The binder covered a patch of a two-component response regulator from Zobellia, where a helix exposed leucine, isoleucine and phenylalanine side chains beside a loop that ran from a lysine and a proline into a pair of acidic residues.

The target sequence: MTTKVLIVEDNLIIQMFIEHIITNVGSTHVKTADNGEDALYIIESYMPDVVLLDIGLSGTLNGIETATFIKEKYKIPFVYITGSSDLGTLESARKTGPIHILKKPIDEYELTSEFEIIRQKLYESKFESSK

The starting design, a 94-residue minibinder: GPKIKVDASEKDGIATITVKIGDDVVELTADVSSPIPRVVLYQISDSSALRVVYEGGDLIVQVSVKGSKEVKTLRSPDHQLVADQLGEVLRRYL

All structures here were computed, as was every verdict on whether a swap helped, hurt or left binding alone; nothing was measured. Each round began from the running best, initially the starting design.

## Round 1: S64I

S64I replaced a serine in the binder's sixth strand that hydrogen-bonded to target N11 and lay against I13. The swap likely made a looser binder than the running best and was dropped. The variant could not be placed reliably, but a branched isoleucine may have crowded this spot, and it had no hydroxyl to offer.

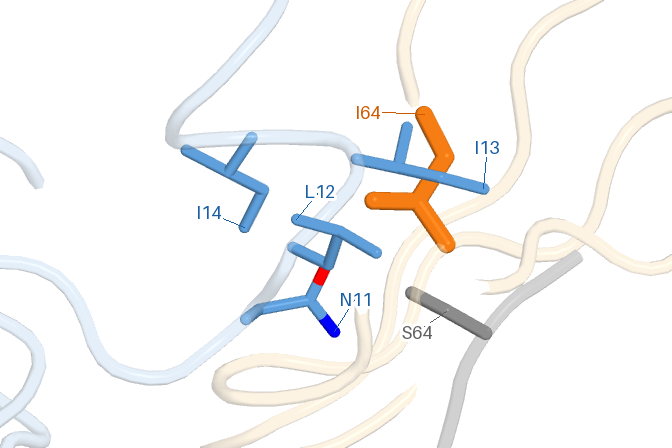
S64I laid onto the earlier design's pose, with the old side chain gray, the new one orange and target N11, L12, I13 and I14 blue. Throughout, dashed lines are the polar contacts of just the one model drawn; only those that persist from model to model count as bonds in the text.

## Round 2: A49Q

A49Q lengthened a fifth-strand alanine that rested on target I14. The predicted binding call was a loss, so alanine stayed. No dependable pose emerged; probably a long polar side chain did not fit where a methyl group had met the hydrophobic helix.

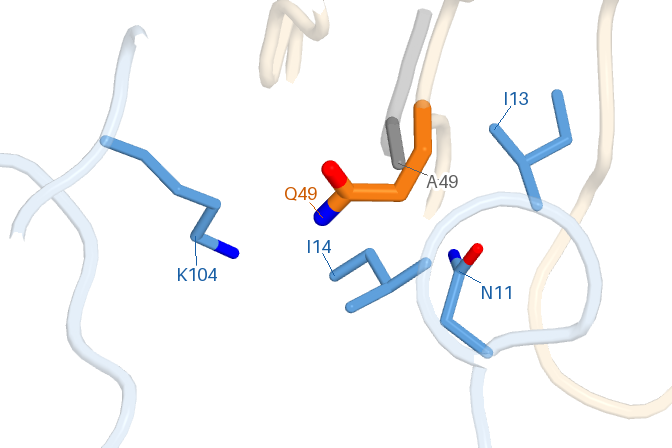
A49Q with target N11, I13, I14 and K104.

## Round 3: L41R

L41R changed a fourth-strand leucine that nestled among target I14, F17, K104 and I106, its backbone hydrogen-bonded to that of I106. The model indicated impaired binding, and leucine was retained. The arginine's contacts were uncertain, but a positive charge would presumably sit badly in a largely hydrophobic site bordered by a lysine.

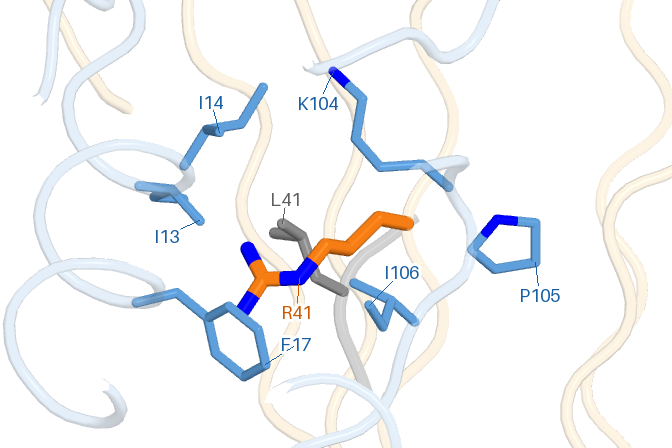
L41R laid onto the earlier pose, among target I13, I14, F17, K104, P105 and I106.

## Round 4: R38I

R38I removed a binder loop arginine that lay against target D107 and Y109 and formed a salt bridge with D107. Introducing it lowered predicted affinity, and it was set aside. The complex was too uncertain to read, though losing the charge pair seemed the simplest explanation.

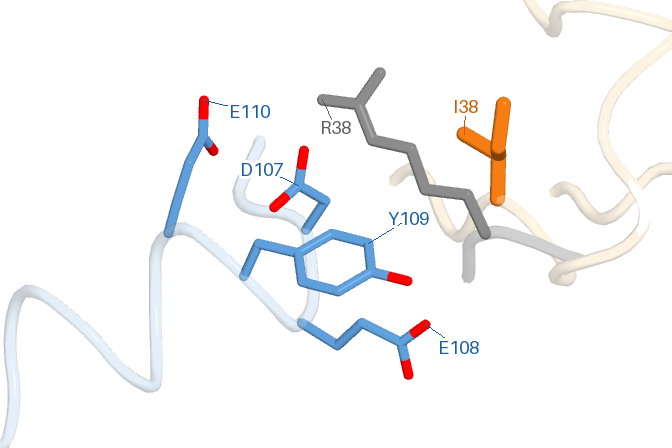
R38I laid onto the earlier pose, beside target D107, E108, Y109 and E110.

## Round 5: V63E

V63E put an acid in place of a sixth-strand valine that only grazed target I13. The computed call was worse, and valine stayed. There was no trustworthy pose. Since side chains alternate sides along a strand, this one may have faced the binder's own core, where a charge would be costly.

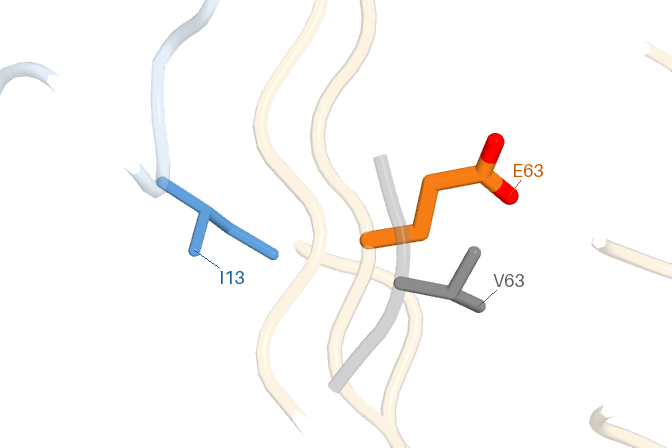
V63E laid onto the earlier pose, near target I13.

## Round 6: V39R

V39R altered a binder loop valine that touched target F17 and shared a backbone hydrogen bond with E108. It likely made the binder tighter, and the variant became the running best. Arginine gave up the F17 contact but kept the backbone pairing, and added packing, another hydrogen bond and a salt bridge, all with E108. The acidic neighbour apparently had more to offer this position than the aromatic ring did.

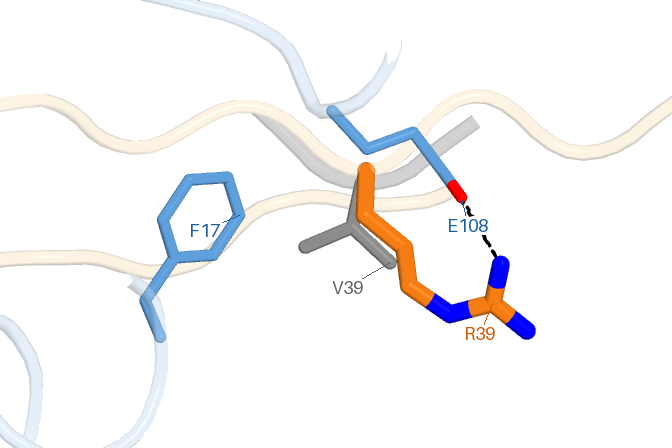
V39R with target F17 and E108.

## Round 7: V71A

V71A trimmed a binder loop valine that leaned on target L12 and I13. The predicted call was a large loss, so the swap was discarded. The variant had no reliable placement; alanine was probably too short to cover those two hydrophobic side chains.

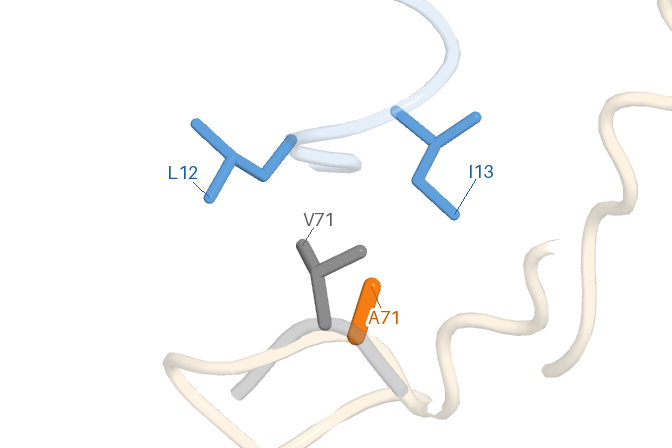
V71A with target L12 and I13.

## Round 8: S64A and K66N

S64A and K66N came together. In the running best, binder S64 rested on target I13, while the loop residue K66 lay against target D10 and hydrogen-bonded to the backbone of G56. The model reported severely impaired binding, and neither swap was kept. The new contacts could not be established. Asparagine lacked lysine's reach and charge, a plausible handicap near an aspartate, but the two effects could not be separated.

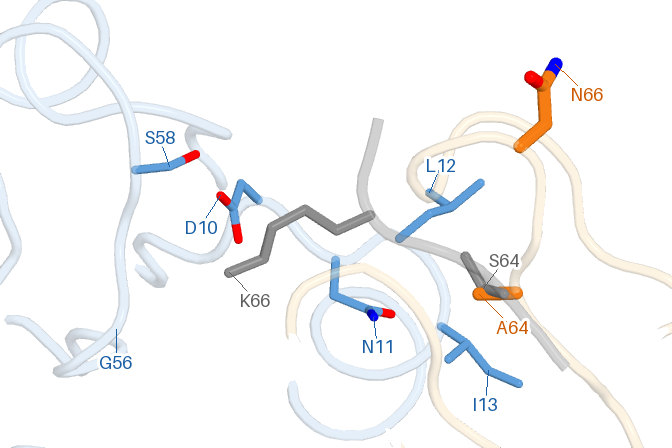
S64A and K66N with target D10, N11, L12, I13, G56 and S58.

## Round 9: R75E

R75E reversed the charge of a seventh-strand residue that had no lasting contact with the target. Introducing it sharply lowered predicted affinity, so arginine remained. No convincing pose resulted, and direct contacts did not explain the loss. An effect on the binder's fold or overall charge was possible.

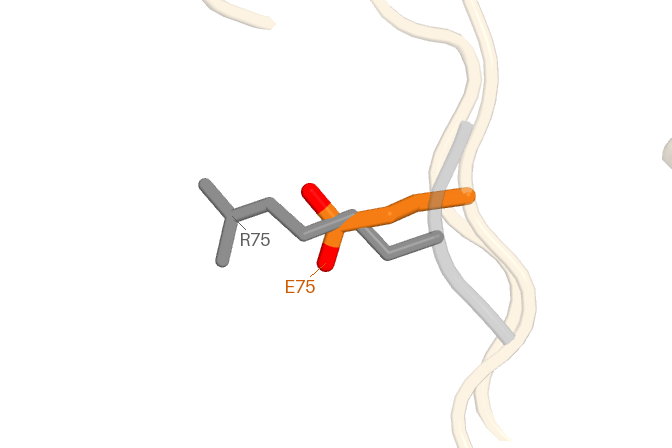
R75E, with no target residue close enough to be drawn.

## Round 10: V40T and Q62D

V40T changed a fourth-strand valine lying against target D107, and Q62D a sixth-strand glutamine that brushed target I13. The computed call for the pair was better, and both entered the running best. Each new residue made much the same contact as the old one. Threonine, similar in shape to valine but more polar, may have suited the target's aspartate, although neither swap was tested alone.

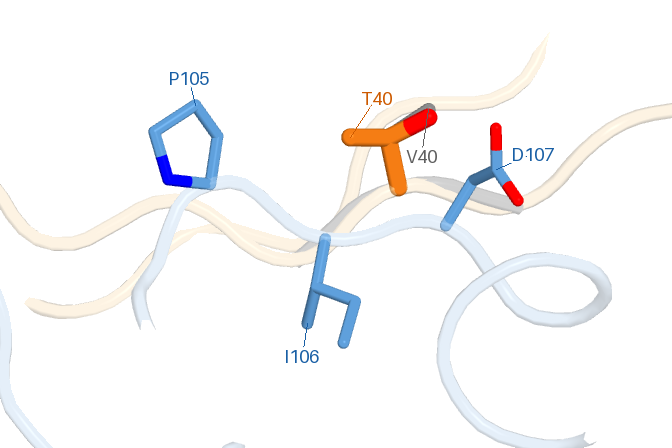
V40T with target P105, I106 and D107.

## Round 11: R51V

R51V shortened a fifth-strand arginine that lay against target F17. It likely made a far tighter binder than the running best, and was carried forward. Valine kept the contact with F17. A compact hydrophobic side chain probably matched the ring better than a flexible charged one, and valine's liking for strands may also have helped.

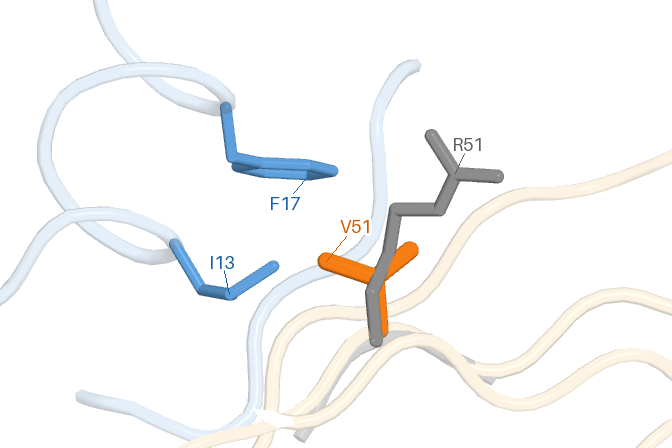
R51V with target I13 and F17.

## Round 12: Y42I

Y42I replaced a fourth-strand tyrosine that sat against target P105. The predicted binding call was a heavy loss, and tyrosine stayed. Isoleucine hardly reached the proline. Aromatic rings often stack well on proline, so the position seemed to need a broad, flat surface more than hydrophobicity alone.

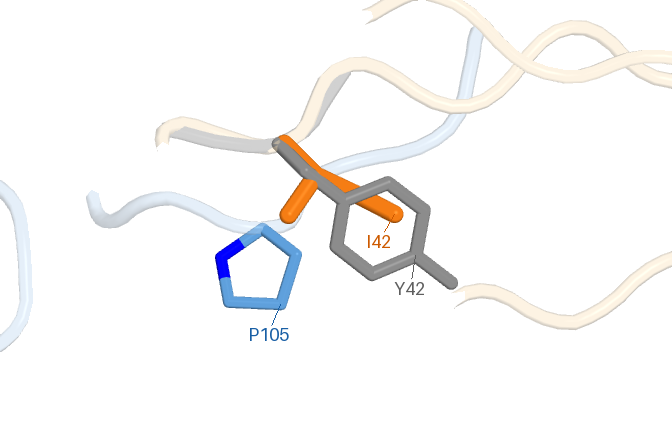
Y42I with target P105.

## Round 13: G22D and R39I

G22D changed a binder loop glycine with no persistent target contact, while R39I replaced the arginine that engaged target E108. The model gave greatly impaired binding, and both were dropped.

Binder D22 found no steady partner on the target. I39 kept the backbone hydrogen bonds to E108 and touched F17, but lost the salt bridge and the packing against E108. Elsewhere, binder V51 reached target I13, and binder P37 lost its backbone hydrogen bond to target Y109. This fitted the earlier preference for arginine over valine, though replacing the glycine may have carried its own cost.

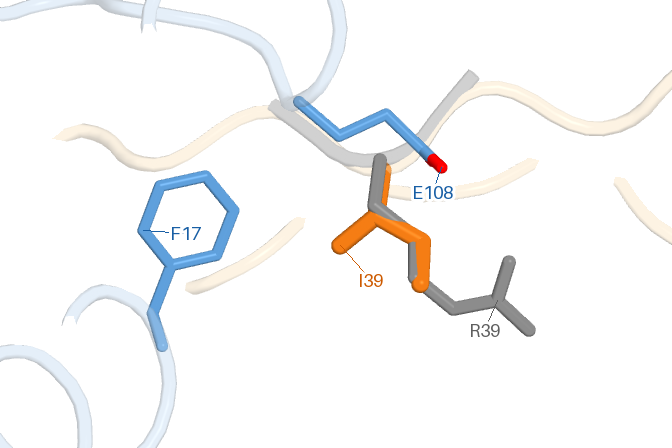
R39I with target F17 and E108.

## Round 14: V63I

V63I slightly enlarged the sixth-strand valine that skimmed target I13. Introducing it kept predicted affinity about the same, so the running best did not change. Isoleucine made equally little contact. Taken with the glutamate result, this suggested a position that preferred a hydrophobic residue for the binder's own packing.

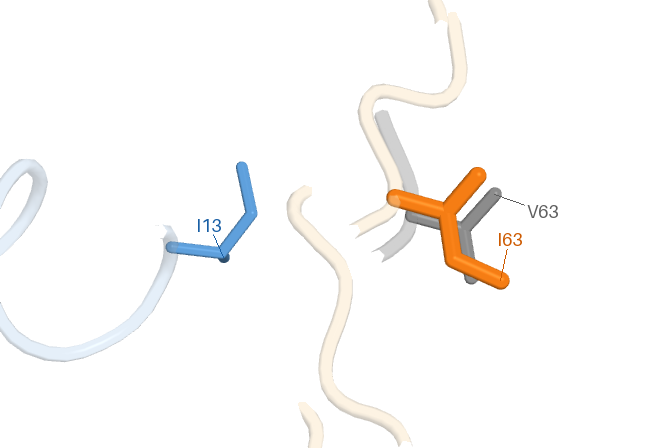
V63I with target I13.

## Round 15: L50A

L50A cut back a fifth-strand leucine that made only glancing contact with target I13. The computed call was far better, and the swap joined the running best. Alanine itself still scarcely met the target, but binder V51 and D62 now settled against I13, and the backbone of binder S47 hydrogen-bonded to target N11. Removing bulk may have let the sheet relax closer to the target helix, so that the benefit came through neighbouring residues.

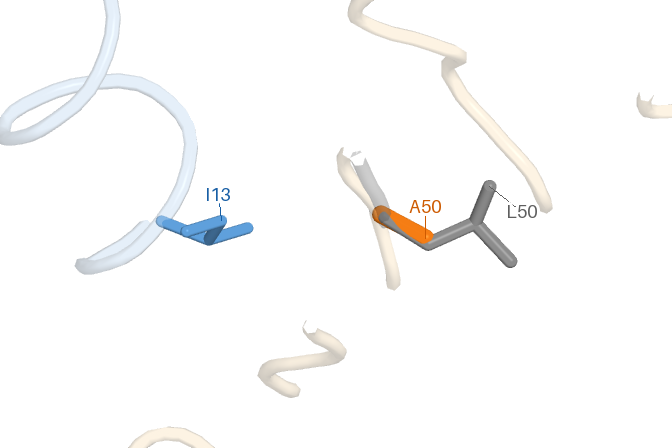
L50A with target I13.

## Round 16: H79Y

H79Y changed a histidine in the binder's first helix that made no consistent contact with the target. The model showed essentially unaltered binding, and histidine was retained. Tyrosine likewise stayed out of the interface, which probably accounted for the indifference.

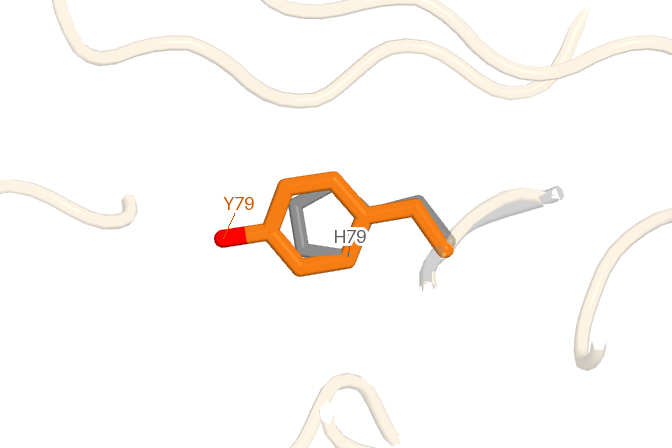
H79Y, with no target residue near enough to appear.

## Round 17: D62K

D62K reversed the charge of the sixth-strand aspartate that now rested on target I13. The computed call was no real difference, so aspartate stayed. Lysine lay against I13 too, suggesting that the sign of the charge mattered little here.

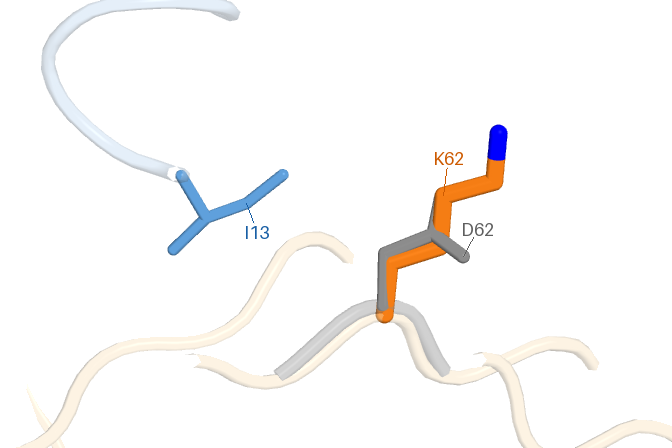
D62K with target I13.

## The overall best

The best design came from round 15 and carried V39R, V40T, L50A, R51V and Q62D. It was predicted to bind far better than the start, and its interface was modelled with confidence.

Its sequence: GPKIKVDASEKDGIATITVKIGDDVVELTADVSSPIPRRTLYQISDSSAAVVVYEGGDLIVDVSVKGSKEVKTLRSPDHQLVADQLGEVLRRYL

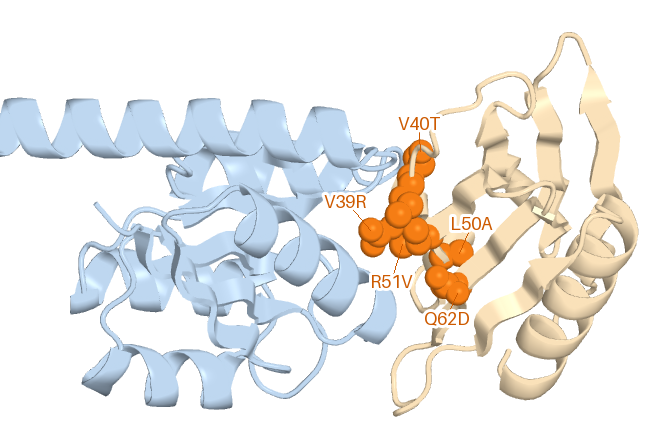
The whole final complex, with the target pale blue, the binder pale orange and the side chains that differ from the start as orange spheres.

Along the target's K104 to Y109 stretch, the predictions favored backbone pairing through binder positions 39 and 41, supported by well-matched side chains. These were leucine at 41 for the hydrophobic site, tyrosine at 42 for target P105, and arginines at 38 and 39 beside target D107 and E108. In the final model R38 kept its salt bridge, whereas R39 held E108 through packing and backbone hydrogen bonds. Binder T40 and D62 were favored as a pair, though 62 also accepted lysine.

Over the target's L12, I13, I14 and F17, the predictions favored compact binder residues: alanine at 49, valines at 51 and 71, and serine at 64. Just off the contact surface, they preferred alanine to leucine at 50 and either valine or isoleucine at 63. Binder Q43 and K66 made polar contacts with target K104 and D10 respectively, but neither was varied alone.

The changes to avoid, by these predictions, were added bulk at binder 49 or 64, charge at 41, 51 or 63, a shorter side chain at 71, and loss of the ring at 42 or the arginines at 38 and 39. Reversing the charge at 75 was also strongly disfavored, even without a steady target contact to explain it.